# Nanobody design against an Acinetobacter dehydratase

The target is 3-hydroxymyristoyl/3-hydroxydecanoyl-(acyl carrier protein) dehydratase from Acinetobacter.

Target sequence: MSAYIPHSNLIKSNDQQFLFSARLDAGLKAFAGHFPNCPVFPGVAQIAMVKAIVEEHFANFQDLEKIEQLRFQGFIFPEQDIFIQIEPQDHSIQFKVSNAMQEPLASGRMMFKTQLAAQSTMSTQHASSQELMH

Starting nanobody, numbered sequentially along the chain: EVQLQASGGGLVQPGGSLRLSCAASGITGRITAMSWYRQAPGKQREVVATINSNGGTYYQDSVEGRFTISRDMAKNTVYLQMNSLKPEDTAVYFCNAFVPGDRPKGYWGQGTQVTVSS

Backbone model:
Amino acid sequence: MSAYIPHSNLIKSNDQQFLFSARLDAGLKAFAGHFPNCPVFPGVAQIAMVKAIVEEHFANFQDLEKIEQLRFQGFIFPEQDIFIQIEPQDHSIQFKVSNAMQEPLASGRMMFKTQLAAQSTMSTQHASSQELMH
Amino acid sequence: EVQLQASGGGLVQPGGSLRLSCAASGITGRITAMSWYRQAPGKQREVVATINSNGGTYYQDSVEGRFTISRDMAKNTVYLQMNSLKPEDTAVYFCNAFVPGDRPKGYWGQGTQVTVSS
Repeated sequence: MSAYIPHSNLIKSNDQQFLFSARLDAGLKAFAGHFPNCPVFPGVAQIAMVKAIVEEHFANFQDLEKIEQLRFQGFIFPEQDIFIQIEPQDHSIQFKVSNAMQEPLASGRMMFKTQLAAQSTMSTQHASSQELMH
Repeated sequence: EVQLQASGGGLVQPGGSLRLSCAASGITGRITAMSWYRQAPGKQREVVATINSNGGTYYQDSVEGRFTISRDMAKNTVYLQMNSLKPEDTAVYFCNAFVPGDRPKGYWGQGTQVTVSS
């Protein structure tokens, strides 16, 4: 019995781009039921994988709100090596998943709750709460 | 103060071997990966090998089977054993330590020259 999604390893990074790799062990729980006779790593598991990388390595990006421009461009199979490129921005993370031939498998932009949402909530609540409760 | 001290470079004939080492000190966060990069004259810096804290490794295709990355966790030191060296391996080799966090950061060593020439 193993994890739902694969463990990811950092390969390289620079100031703006981070490249991870993962191997899709056939025993991953995400393959269960997807599908008889043709195991495929489902789209929801791909998102969970990218989200886990982001939450582990990029502490400012917590609480995923939505994904824009989400594309699934190819199938991911058991025992395959895949590569995940992460490009953090102010309030979002651009991601691209590719195979060993650099062919695209998935891409999108993850939007997270950020300083803007927290800052707006704090400003409104502080002003209202202090005056009304006393 | 952060310090990554790389050593072990030198001049070697084709087919020879070198062992690079890089000791990291002064890093306050958890190092989750250490890497060797290289930069040849007129070329962009490229990753050669990476070892993650869980032991997972990556090798550039051109060096796989010839180079071995390893680490000594007690000494916070990464090694690159380079066998069957070719003139194409001539470059300055840099080590890097990756620390995740609010601002994930790679720390760089100063590099050590490797020259493969007859």

Every structure here is a model, and every statement about binding is a prediction drawn from a modeled interface, not a measurement.

## Aromatic residues in CDR2 and CDR3

The first mutant carries Tyr58→Phe, at a CDR2 residue that rests against the target's Ile11. Predicted affinity decreases, so the starting design remains the incumbent, the best design so far. No reliable pose emerges. The lost hydroxyl may matter, although the contacts do not show why.

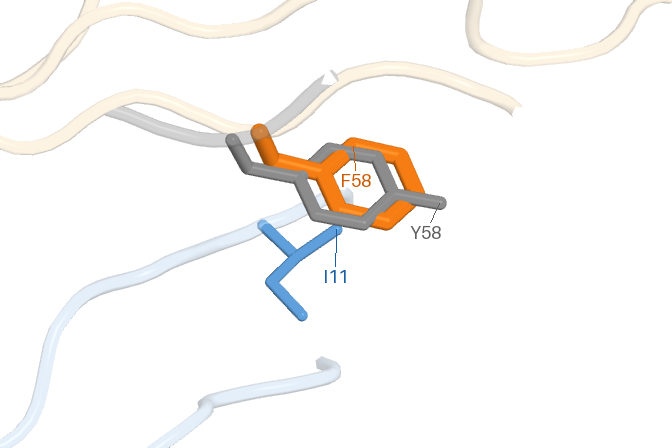
Tyr58→Phe beside the target's Ile11, with the old side chain gray, the new one orange and target residues blue. Dashes in these pictures mark polar contacts in a single prediction; the description keeps to bonds found in a majority of the models.

Phe98→Ile changes a CDR3 residue lying against the target's Leu10 and Phe18. The calculation strongly disfavors it and cannot place the binder with confidence. A shorter, branched side chain probably cannot cover this hydrophobic patch as a ring does.

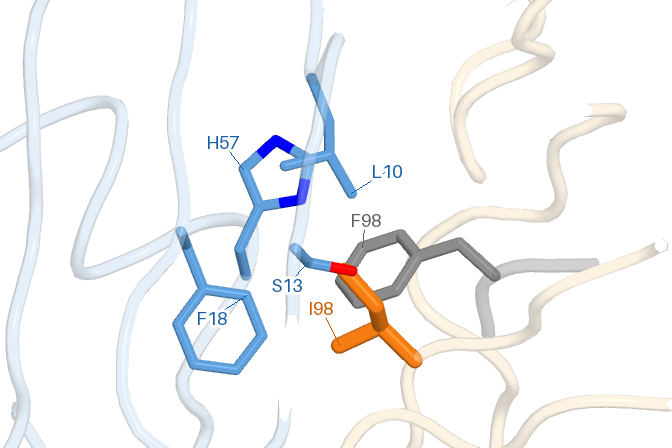
Phe98→Ile with the target's Leu10, Ser13, Phe18 and His57.

## CDR3 and the contact with target Ile11

Gly106→Asn adds a side chain at a CDR3 position with no consistent target contact. Predicted affinity increases, and this mutant becomes the incumbent. Asn106 hydrogen-bonds to the target's Ser13 and the backbone of Asn14, while the binder's Phe98 now also touches Ser13. The small amide seems to engage polar groups that glycine left unused.

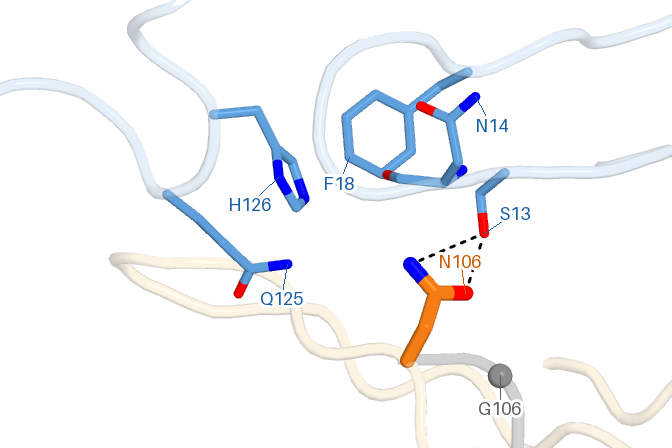
Gly106→Asn near the target's Ser13, Asn14 and Phe18.

The binder's Gly101 forms a main-chain hydrogen bond with the target's Ala59. With Gly101→Trp, the design is expected to be a weaker binder. The indole leans on Ala59, but the hydrogen bond goes, the pose shifts, and the binder's Pro104 leaves the target's Phe18 and Phe58. The new contacts apparently do not repay the cost of accommodating such a large ring.

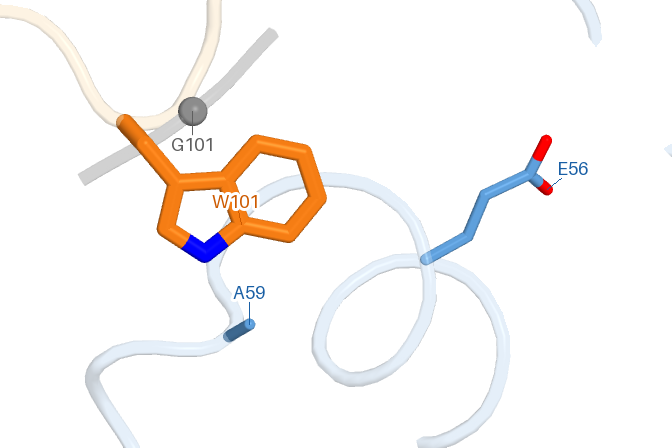
Gly101→Trp beside the target's Glu56 and Ala59.

Arg103→Pro replaces a CDR3 residue that has no lasting hold on the target. Predicted affinity is essentially unchanged, and the incumbent stays. Proline makes no regular contact either, suggesting that this side chain contributes little in the current pose.

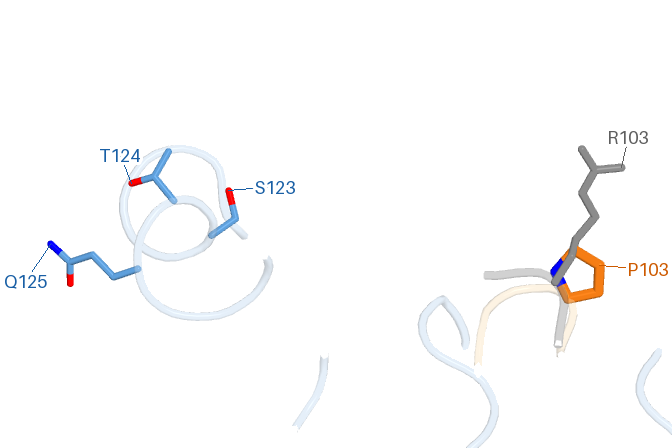
Arg103→Pro near the target's Ser123, Thr124 and Gln125.

Gly101→Asp revisits the binder glycine bonded to the backbone of target Ala59. Predicted affinity decreases sharply. Aspartate only grazes Ala59, the pose moves, and the binder's Pro104 again loses both target phenylalanines. A negative charge may add its own penalty, since the target's Glu56 is nearby.

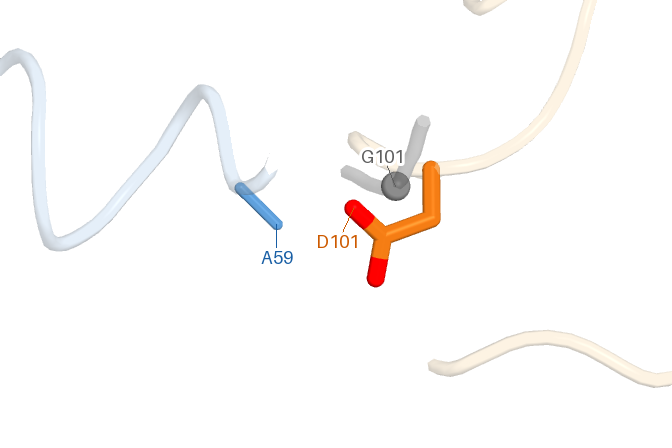
Gly101→Asp beside the target's Ala59.

Back in CDR2, Tyr58→Ile replaces the ring that meets the target's Ile11. This mutant is expected to be a much weaker binder, and its pose is uncertain. Taken with the phenylalanine result, this suggests that both the ring and its hydroxyl matter.

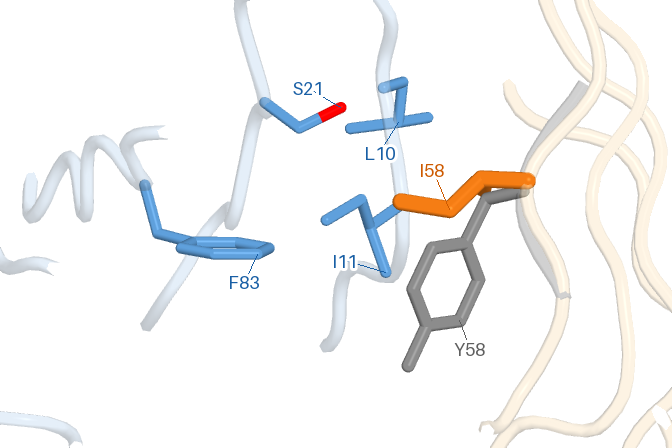
Tyr58→Ile overlaid on the earlier design's pose, near the target's Leu10, Ile11, Ser21 and Phe83.

## Around target Asn9 and Asn60

Gly56→Ala adds a methyl group to a CDR2 residue that just brushes the target's Asn9. Predicted affinity increases substantially, making this the incumbent, with Asn106 retained. Ala56 sits against Asn9. Farther away, the binder's Asp102 gains a main-chain hydrogen bond with target Asn60, and its Arg103 reaches target Phe61 and the Gln89 backbone. The methyl may fill a gap and steady CDR2, helping the whole binder settle.

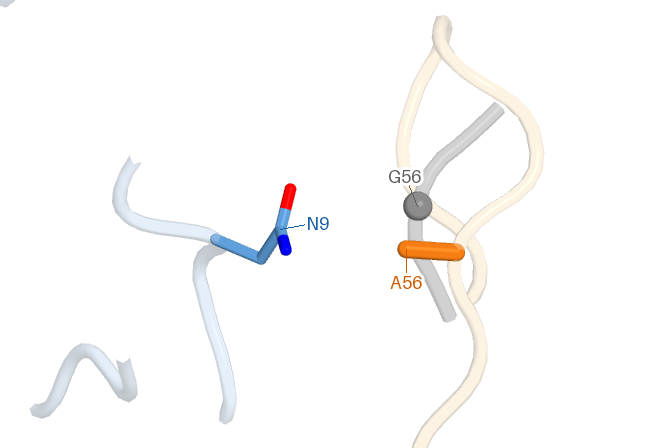
Gly56→Ala beside the target's Asn9.

Asp102→Leu alters the CDR3 residue that now lies against target Asn60 and bonds to its backbone. The calculation shows no clear preference, so aspartate stays. Leucine contacts target Ala59 instead, and the binder's Arg103 releases target Phe61 and Gln89. New nonpolar packing may roughly offset those losses.

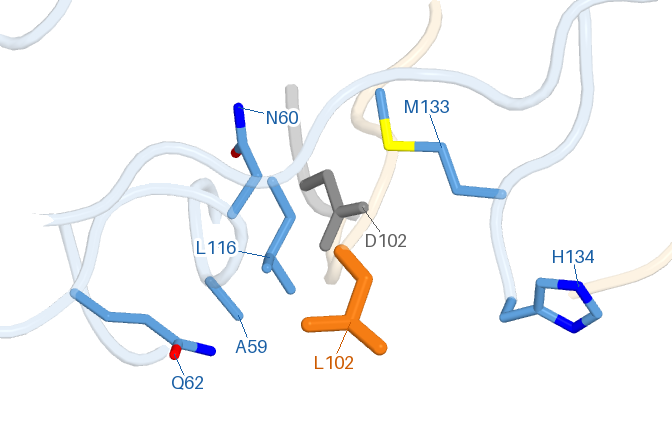
Asp102→Leu, with the old binder overlaid on the new pose, near the target's Ala59, Asn60 and Gln62.

Ala56→Ser adds a hydroxyl to the binder methyl facing target Asn9. The mutant is strongly disfavored by the calculation. Serine keeps the contact and even hydrogen-bonds to Asn9, but the binder's Arg103 loses target Phe61 and Gln89. Those losses were tolerated with Leu102, so a likelier cause is the cost of stripping water from a hydroxyl where a methyl fits.

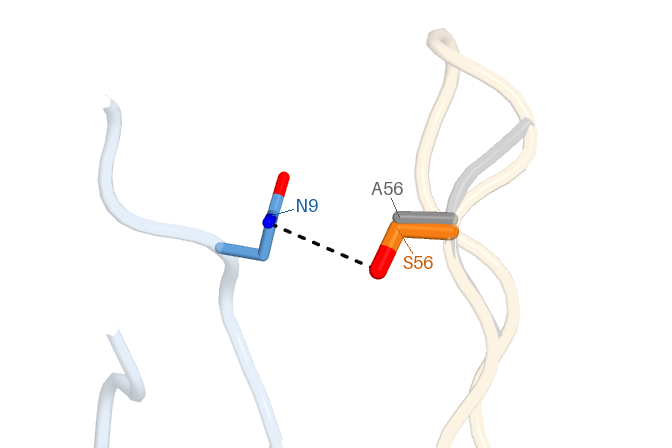
Ala56→Ser beside the target's Asn9.

In the incumbent, the binder's Gly101 bonds to the backbones of target His57 and Ala59. Gly101→Arg leaves predicted affinity about level and is not kept. Arginine only skims target Glu56 and Ala59, and the binder's Asp102 lets go of target Asn60. Meanwhile, the binder's Lys105 picks up target Phe18, Phe58 and the His57 backbone, which plausibly compensates.

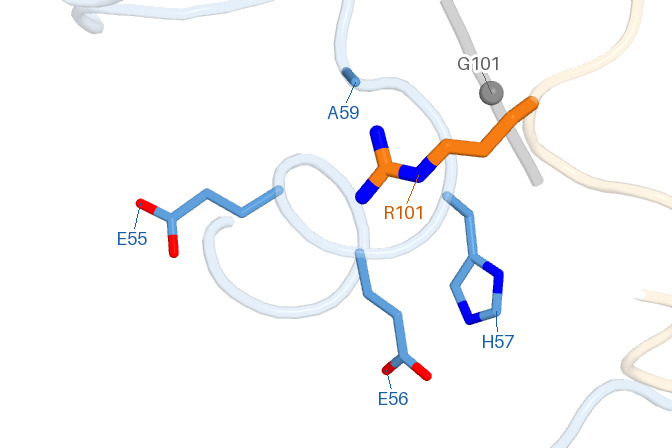
Gly101→Arg near the target's Glu55, Glu56, His57 and Ala59.

## CDR2 along the target strand

Thr50→Asn changes a binder residue that both touches target Ile11 and hydrogen-bonds to its backbone. Predicted affinity decreases steeply, and no dependable pose is found. Threonine offers a hydroxyl and a methyl in a compact shape, a combination the longer amide probably cannot reproduce.

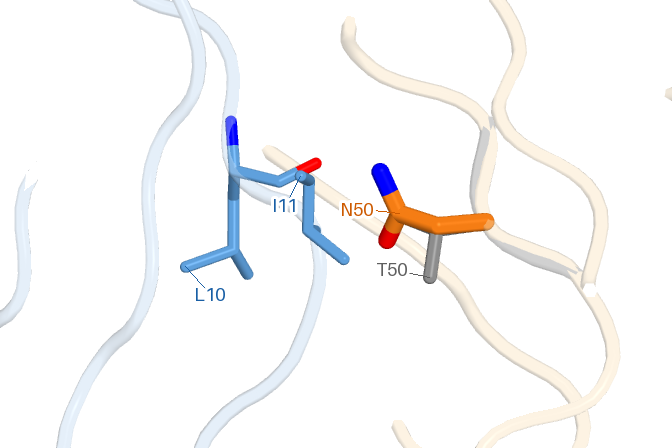
Thr50→Asn overlaid on the earlier design's pose, beside the target's Leu10 and Ile11.

Asn54→Asp puts a charge on the binder residue that hydrogen-bonds to target His7 and Asn9. A much weaker binder is expected. The bond to His7 survives, but the one to Asn9 disappears, as does the contact between binder Arg103 and target Phe61. Asn9 may need the amide's hydrogen-bond donor, which a carboxylate lacks.

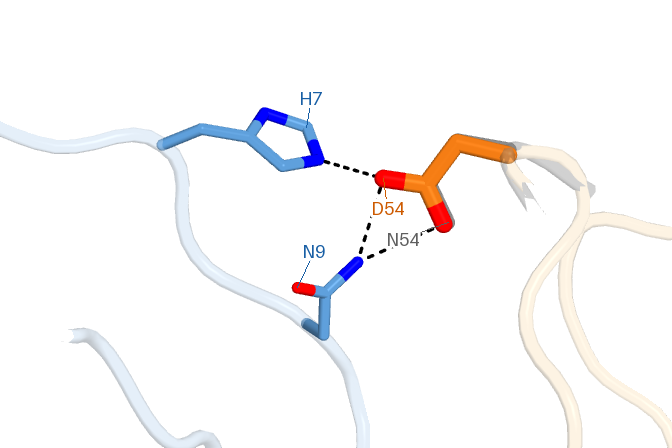
Asn54→Asp beside the target's His7 and Asn9.

## CDR3 facing target Phe18 and residues 57–60

Gly101→Ser places a small polar side chain on the binder residue bonded to the main chain of target His57 and Ala59. The calculation rates it about equal to the incumbent, which stands. The pose shifts, leaving serine only a glancing contact with target Gln119. The binder's Lys105 finds target Asp15 and Phe18, and its Arg103 finds target Ala118. As with arginine, the loop seems to trade one set of contacts for another.

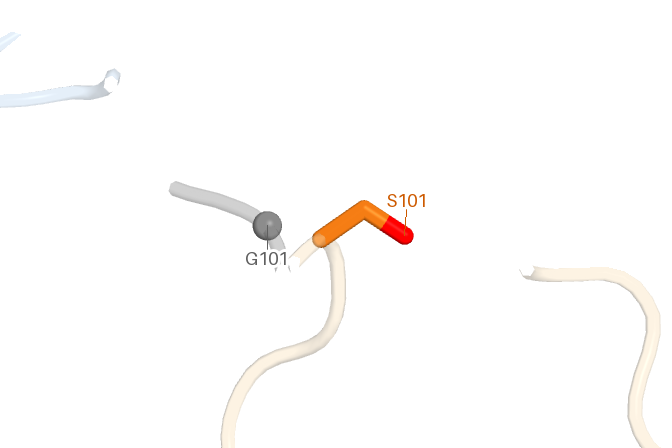
Gly101→Ser, with the old binder overlaid on the new pose and no target residue close enough to draw.

Asp102→Ser shortens the binder side chain lying against target Asn60. Predicted affinity decreases. A backbone hydrogen bond to Asn60 remains, but the packing goes, along with the contacts of binder Arg103 to target Phe61 and Gln89. Unlike leucine, serine may be too small to offer anything in exchange.

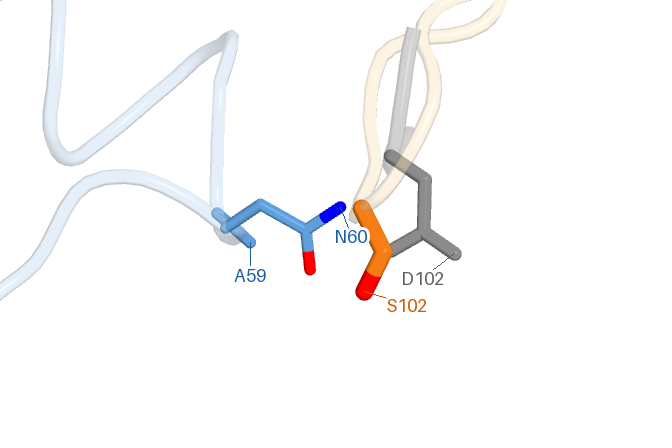
Asp102→Ser beside the target's Ala59 and Asn60.

Pro104→Leu replaces the binder ring nestled against target Phe18 and Phe58. The calculation disfavors this change. Leucine finds no stable contact, and the binder's Gly101 loses its bonds to target His57 and Ala59. Proline likely shapes the loop as well as packing against the aromatic rings.

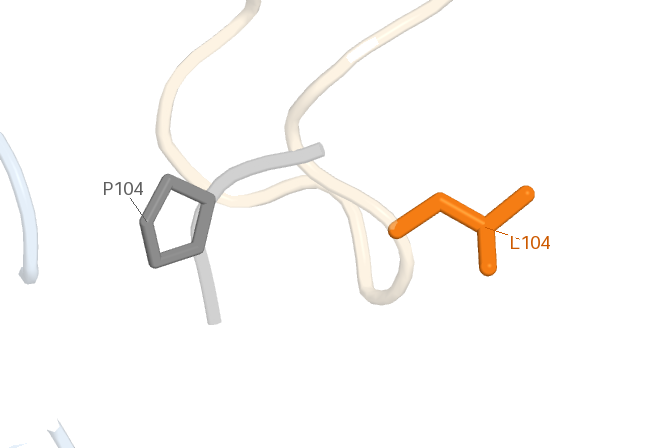
Pro104→Leu, with the old binder overlaid on the new pose and no target residue within drawing range.

Phe98→Tyr adds a hydroxyl to the binder ring that touches target Leu10, Ser13 and Phe18. This mutant is expected to be a stronger binder and becomes the incumbent. Tyr98 keeps those contacts, and also packs against target His57 and hydrogen-bonds to it. The binder's Gly101 switches a backbone bond from target His57 to Phe58, while binder Asn52 and Asn54 give up minor roles, packing on target Leu10 and bonding to His7, respectively. The gain probably comes from keeping the ring while reaching a polar partner at the patch's edge.

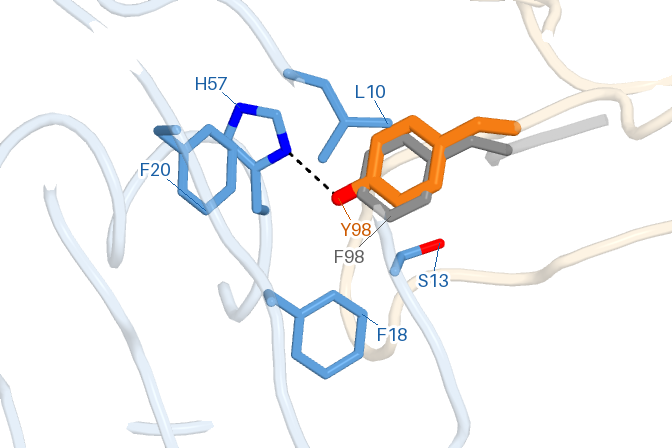
Phe98→Tyr with the target's Leu10, Ser13, Phe18, Phe20 and His57.

## The resulting interface

The best design combines Gly56→Ala, Phe98→Tyr and Gly106→Asn. Its predicted affinity is far higher than that of the start, and its interface is modeled with confidence.

Final sequence: EVQLQASGGGLVQPGGSLRLSCAASGITGRITAMSWYRQAPGKQREVVATINSNGATYYQDSVEGRFTISRDMAKNTVYLQMNSLKPEDTAVYFCNAYVPGDRPKNYWGQGTQVTVSS

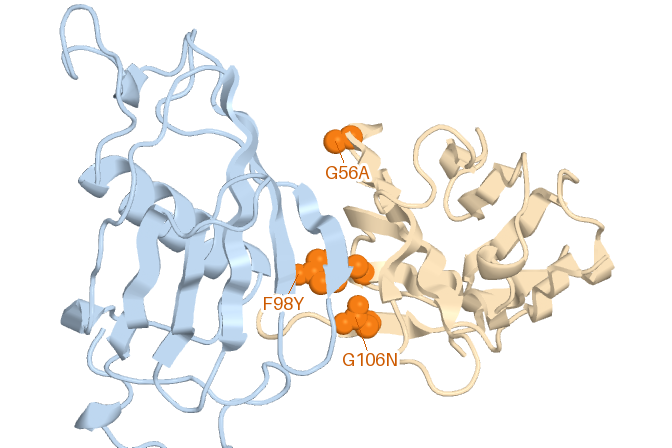
The final complex, with the target pale blue, the binder pale orange and the changed side chains as orange spheres.

Along the target strand from Asn9 to Ser13, the predictions favor closely fitted CDR2 side chains: Thr50 and Tyr58 against target Ile11, and a neutral Asn54 and small, nonpolar Ala56 against target Asn9. The binder's Ala33, Tyr37, Val47 and Asn52 also line this strand but are untested.

In CDR3, they favor an aromatic ring at 98 over target Leu10 and Phe18, preferably tyrosine to reach target His57. They also favor proline at 104 against target Phe18 and Phe58, and asparagine at 106 for target Ser13. The binder's Gly101 and Asp102 pair with the target backbone from Phe58 to Asn60. This stretch is more forgiving: arginine or serine at 101, leucine at 102 and proline at 103 are each tolerated in the design tested, without predicted gain.

The calculations argue against losing the rings at binder positions 58, 98 or 104, dropping the hydroxyl of Tyr58, or placing asparagine at 50, aspartate at 54 or 101, tryptophan at 101, or serine at 56 or 102. As Ser56 shows, an extra hydrogen bond alone does not ensure higher predicted affinity.